# Mutational analysis of a minibinder against an ECF sigma factor

The target is an ECF subfamily RNA polymerase sigma-24 subunit from Bacillales. Its binding site is largely helical and mixes hydrophobic side chains with charged ones, many of them basic.

Target sequence: MIPDIDLVKEIKAGSHSAMEVLVKRYYKQIYAFIYRRTGNKDIAYDLTQEVFMKMLKSIHTYKEKAQFKSWLYTLAVNHSNDYFRSKAFQATQMTDELSDSHSSNENVPYIFEKKERRREIIDAIKSLPEFQSTTILLRFYHDFKIKEIATIMQTNDSTVKSRLRQGMEKLKSTLQRGDDNEKAKRS

Starting minibinder, 67 residues: MTLVERLREAVKAGNFDEVADKALKAMREYLANGGDEEEDEEEDDDNFGDSTLFGQLLRLAVYLALS

In silico complex, binder last:
Amino acid sequence: MIPDIDLVKEIKAGSHSAMEVLVKRYYKQIYAFIYRRTGNKDIAYDLTQEVFMKMLKSIHTYKEKAQFKSWLYTLAVNHSNDYFRSKAFQATQMTDELSDSHSSNENVPYIFEKKERRREIIDAIKSLPEFQSTTILLRFYHDFKIKEIATIMQTNDSTVKSRLRQGMEKLKSTLQRGDDNEKAKRS
Amino acid sequence: MTLVERLREAVKAGNFDEVADKALKAMREYLANGGDEEEDEEEDDDNFGDSTLFGQLLRLAVYLALS
């Protein structure tokens, strides 16, 4: 496997084939990350394409102090954040679907029982403040270490640990409430 | 072999539905039983969040829920 840094050097020198290799290497991971943040496959497809376009346009700014993977995830976090800020601005003009019920996405068990368990975890993660949910995803799903997450989120190690700790505490509380609701339903 | 290790092996074997249900139930039982065995302990950066049973079960549940 050709190291990322060697592919980056070849891309800077104009290699189209190095570009294809690097994009193919990371496409599924970046798509998965963005999909989990947006919950929409079409939006995730578009944002993922834009992340890789940004990667190619800004690859000369990549500094070898950081691992390339962490730098690429930084682009994905920043681009996703820009999307959400834009969406929040649009929402201030409309309150049609979201504001009439902040929990409207839960009034429907459209899916079978086996997906009911997974939905509880998904909803709990979505209920976290954005910095905490992103930190949870990077740590537990994408398997980044604290220092790598600090790089990706452009913060320090202690802030990452604090966000992770707070996110885990809120997940404990949310899952406990979900259990209480489940028991009430089954009684 | 511990519960977490058995669940990890079941994930490798592709038994995701069974593992997801068991991981969620284990987390709920842990929380119902008072669920603290920590922790102001040395979590180094490599295992931060993973050093407790809850953290290990949470990692597995997050992975399965989002897979």

All structures and effects described here come from a computational model and are plausible but untested predictions. Each variant is built on and compared with the current lead, initially the starting design. Residues belong to the binder unless assigned to the target.

## K to Q at position 25 and R to M at position 59

Compared with the current lead, this variant shows a predicted loss of affinity. In the lead, R59 packs against target F140, hydrogen-bonds to the target backbone and forms a salt bridge with target D143, while K25 lies near the like-charged target R117. Methionine cannot supply those polar contacts, which may contribute, but the variant is not modelled reliably enough to tell.

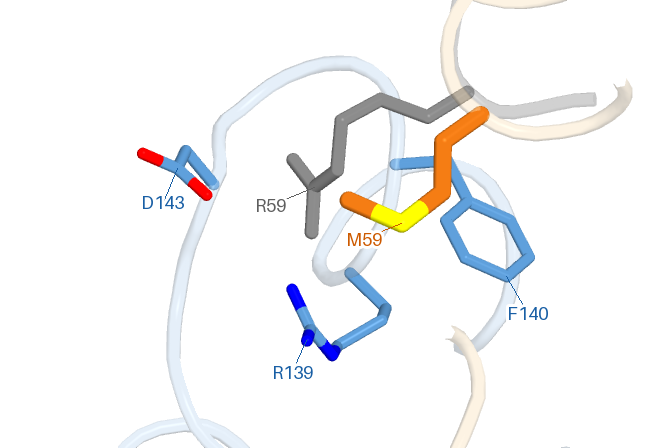
R to M at position 59 beside target R139, F140 and D143, with the old side chain gray, the new one orange and target residues blue. Dashes in these pictures mark polar contacts in a single prediction; the text counts only contacts that most of the models share.

## F to E at position 48 and Y to S at position 63

These mutations are predicted to weaken binding. F48 reaches from a loop to target I146, K161 and L164, and Y63 in helix 3 rests against target Y141. No dependable complex emerges, plausibly because both aromatic surfaces are gone.

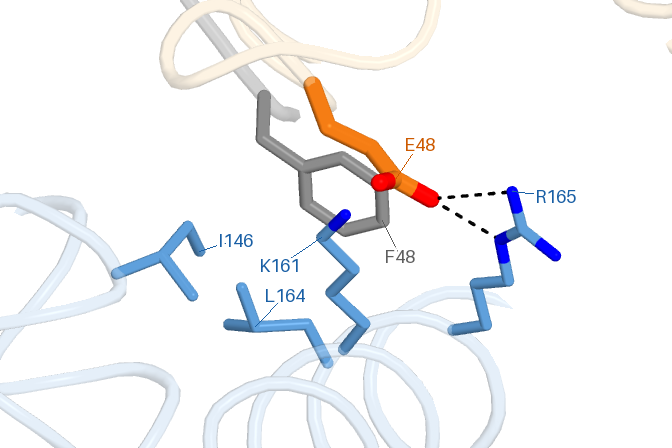
F to E at position 48, with target I146, K161, L164 and R165.

## D to Q at position 17 and F to Q at position 48

Judged against the current lead, this pair confers diminished predicted binding. The binder's placement becomes uncertain. Since D17 in helix 2 only grazes target K114, losing F48 is the likelier cause, suggesting that even an uncharged polar residue cannot replace the ring.

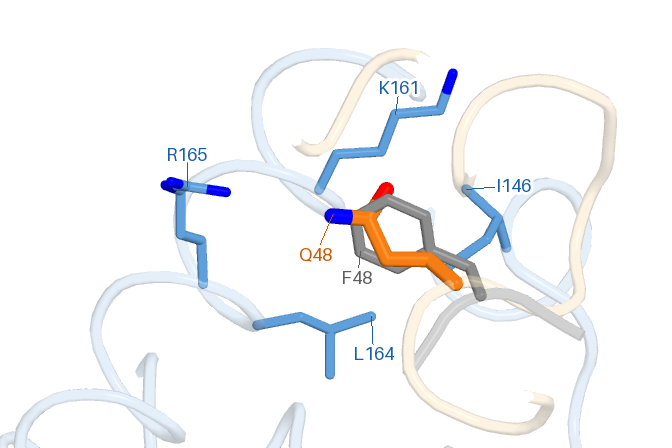
F to Q at position 48, with target I146, K161, L164 and R165.

## F to R at position 54 and L to F at position 64

The binder carrying these helix 3 mutations shows a computed loss of affinity. F54 lies against target M168 and K172, and the backbone of L64 hydrogen-bonds to target R118. Arginine would bring positive charge toward the target lysine, although without a trustworthy structure neither mutation can be singled out.

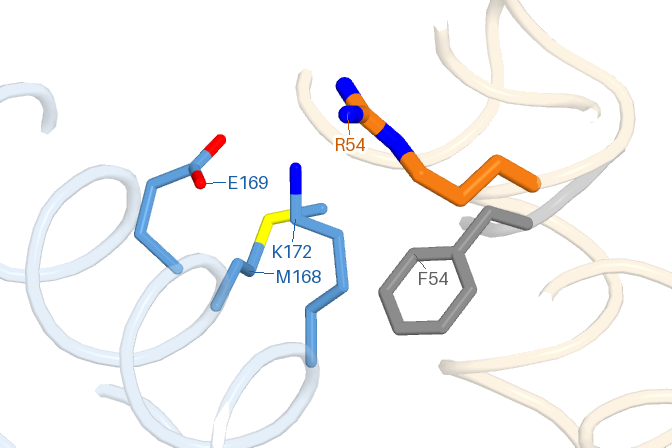
F to R at position 54, with target M168, E169 and K172.

## D to F at position 45 and L to W at position 66

Together these mutations have no appreciable effect on predicted binding and are not kept. Loop residue 45 trades a salt bridge with target K161 for packing against target K161 and R165. In helix 3, W66 reaches target I125 and L137 but leaves target Y141. F48 also shifts from target I146 and K161 toward M168, so gains and losses may cancel.

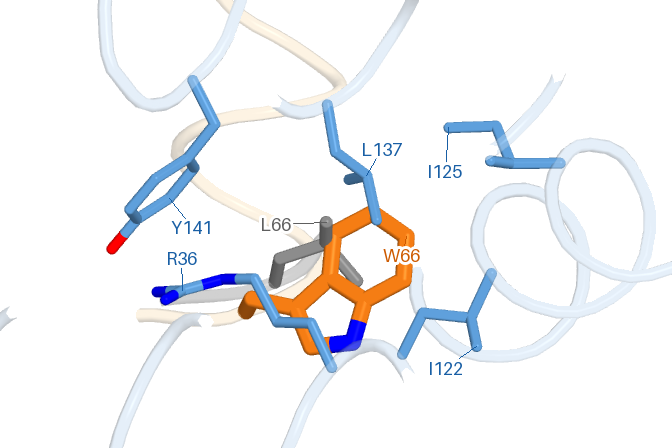
L to W at position 66, with target R36, I122, I125, L137 and Y141.

## K to E at position 25 and R to E at position 59

Relative to the current lead, these charge reversals confer diminished binding in the model. E25 could in principle pair with target R117, whereas E59 would face the acidic target D143. Repulsion there is a reasonable inference, though no reliable bound arrangement is found.

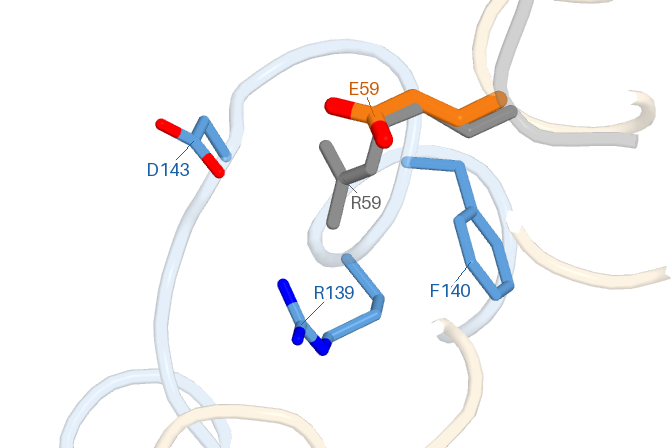
R to E at position 59, with target R139, F140 and D143.

## N to D at position 47 and L to F at position 66

This variant shows essentially no change in predicted affinity, and the current lead stands. Loop residue 47 only brushes target R139 in either form. F66 keeps the leucine's contacts, adds target I125 and L137, and gains a backbone hydrogen bond to target R36. The contacts do not explain why this brings no benefit.

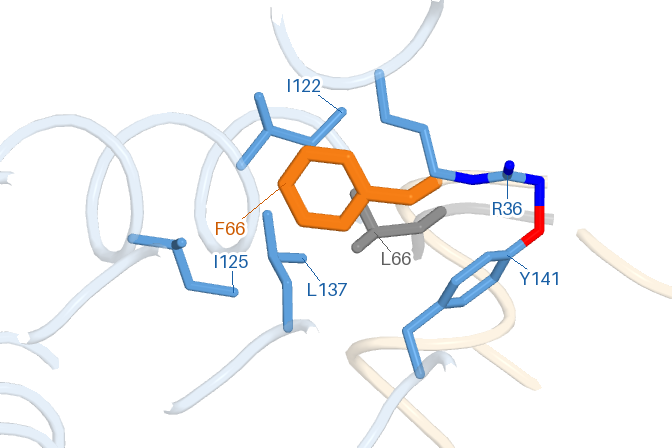
L to F at position 66, with target R36, I122, I125, L137 and Y141.

## D to L at position 50 and R to Y at position 59

These mutations leave modelled binding about the same and are not retained. The salt bridges from loop residue D50 to target R139 and from R59 to target D143 disappear, and both new side chains settle against target F140. Arginine at position 59 is thus replaceable in this context, perhaps because nonpolar packing compensates.

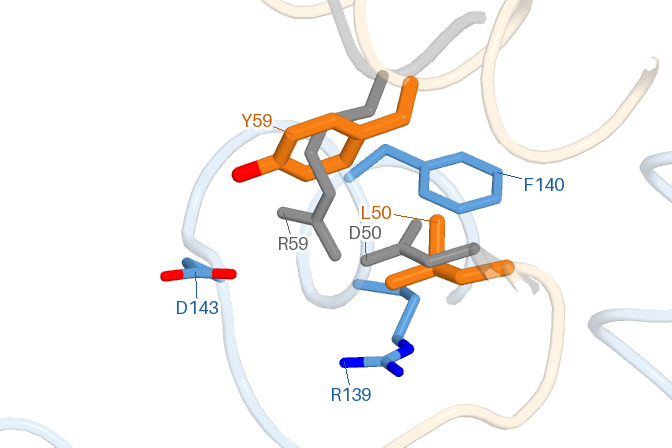
R to Y at position 59 and D to L at position 50, with target R139, F140 and D143.

## D to K at position 17 and G to L at position 49

Against the current lead, this pair confers weaker predicted binding. Both original residues make only marginal contact, D17 with target K114 and G49 with target F140 and M168, so lost contacts hardly explain why the variant cannot be placed with confidence. The loop may need glycine's small size or backbone freedom.

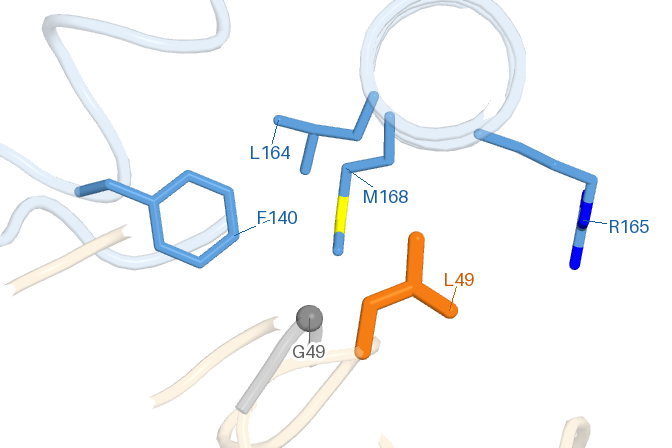
G to L at position 49, with target F140, L164, R165 and M168.

## L to D at position 31 and N to E at position 47

The binder with these mutations shows an expected loss of affinity. L31 in helix 2 packs against target K172, whereas N47 is peripheral. The new complex is poorly defined, but the target lysine's hydrocarbon stem may need a nonpolar neighbour more than its tip needs an opposite charge.

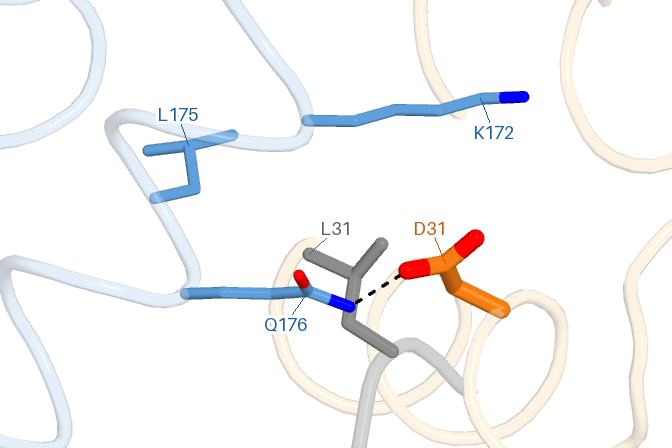
L to D at position 31, with target K172, L175 and Q176.

## D to Y at position 50 and F to W at position 54

These mutations improve predicted binding, and the variant becomes the current lead. Y50 gives up the salt bridge to target R139 but packs against target R139 and F140, hydrogen-bonding to the former's backbone and to target D143. W54 keeps target M168 and K172, adds target L171 and hydrogen-bonds to the backbone of target M168. Both rings combine a broad surface with a polar group, and either could account for the gain.

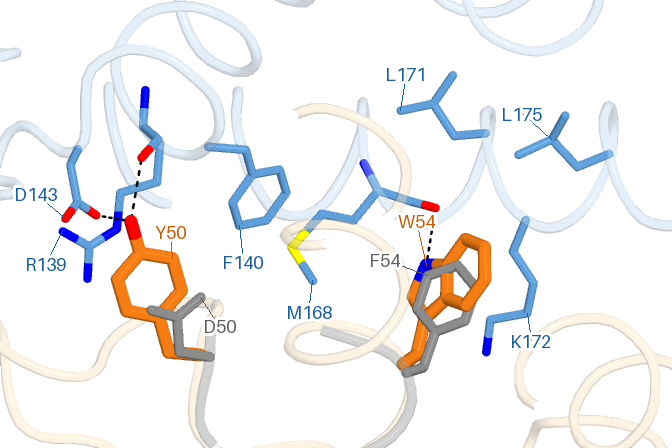
F to W at position 54 and D to Y at position 50, with target R139, F140, D143, M168, L171 and K172.

## W to V at position 54 and A to Y at position 61

Judged against the new lead, this pair confers diminished computed binding. V54 retains only target K172, losing target M168 and L171. Further along helix 3, Y61 packs against target I121 and L175, where alanine made little contact, but this apparently fails to compensate.

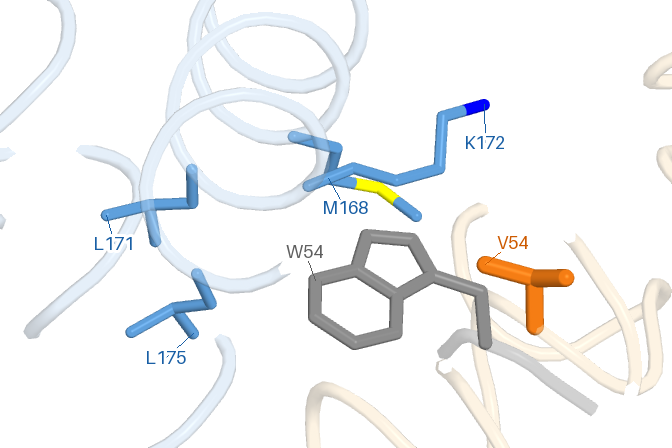
W to V at position 54, with target M168, L171, K172 and L175.

## F to T at position 48 and L to D at position 66

Compared with the current lead, this variant shows a large predicted loss of affinity. Threonine removes the ring lying against target I146, K161, L164 and R165, while aspartate puts a charge where leucine meets target R36, I122 and Y141. No credible complex results, probably because two separate packing sites are disrupted at once.

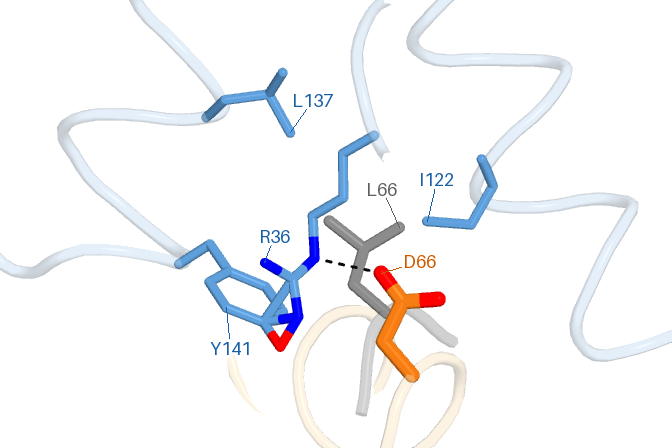
L to D at position 66, with target R36, I122, L137 and Y141.

## E to F at position 39 and L to A at position 64

These mutations greatly improve predicted binding, and both are carried forward. Loop residue E39 has no stable contact, whereas F39 lies against target R165 and M168, extending the nonpolar interface. L64 scarcely touches target R118 in the preceding lead, but A64 makes a backbone hydrogen bond to it. Target R118 also gains a salt bridge with D17 and packing with A20, perhaps because alanine leaves more room. The two contributions cannot be separated.

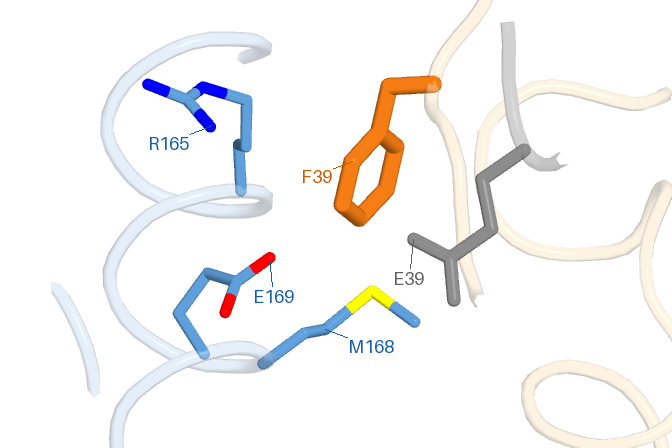
E to F at position 39, with the old binder overlaid on the new pose beside target R165, M168 and E169.

## L to Y at position 24 and G to Y at position 49

Relative to the current lead, these tyrosines confer diminished predicted binding and are not kept. Y24 in helix 2 keeps target L175 and adds target R117, I121 and E120, while Y49 packs against target L164 and M168. However, R28 exchanges its salt bridge with target E120 for one with target D179, and F48 loses target I146 and its backbone hydrogen bond to target R139. The added bulk may displace more useful contacts.

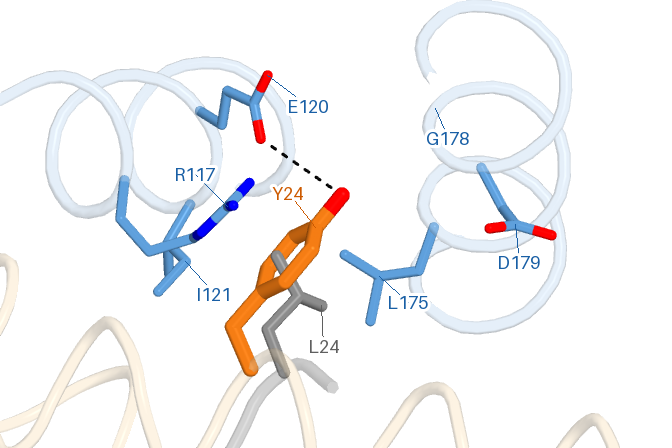
L to Y at position 24, with target R117, E120, I121 and L175.

## The final design and the preferences of the target

The best design carries F39, Y50, W54 and A64, and is predicted to bind far better than the starting design.

Final sequence: MTLVERLREAVKAGNFDEVADKALKAMREYLANGGDEEFDEEEDDDNFGYSTLWGQLLRLAVYAALS

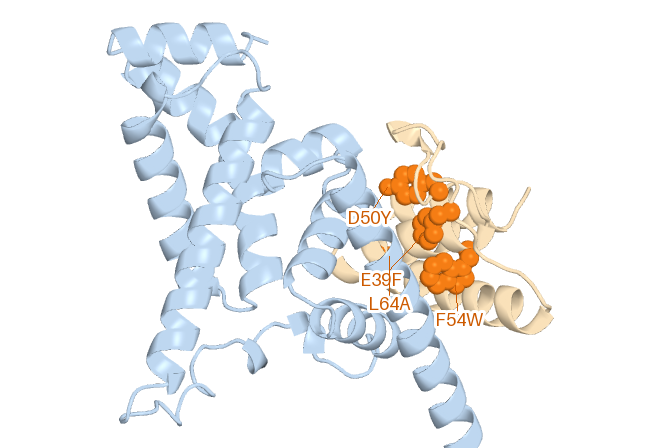
The final complex, with the target pale blue, the binder pale orange and side chains that differ from the start as orange spheres.

The predictions favor an aromatic loop beside a largely hydrophobic face of helix 3. In the loop, F39 covers target R165 and M168, F48 meets target I146, K161 and L164, and Y50 engages target R139 and F140. In the helix, W54 rests on target M168 and K172, and the unvaried L58, V62 and A65 continue the packing. Position 66 appears to accept leucine or an aromatic residue. Salt bridges from D17, D21, R28 and R59 to target R118, R117, E120 and D143, respectively, complete the interface.

Because all mutations come in pairs, preferences at single positions remain inferences. With that caveat, the predictions disfavor polar residues at position 48, valine or arginine at 54, acidic residues at 31, 59 and 66, and bulky replacements for G49. They favor added ring surface where it leaves existing anchors, particularly F48, in place.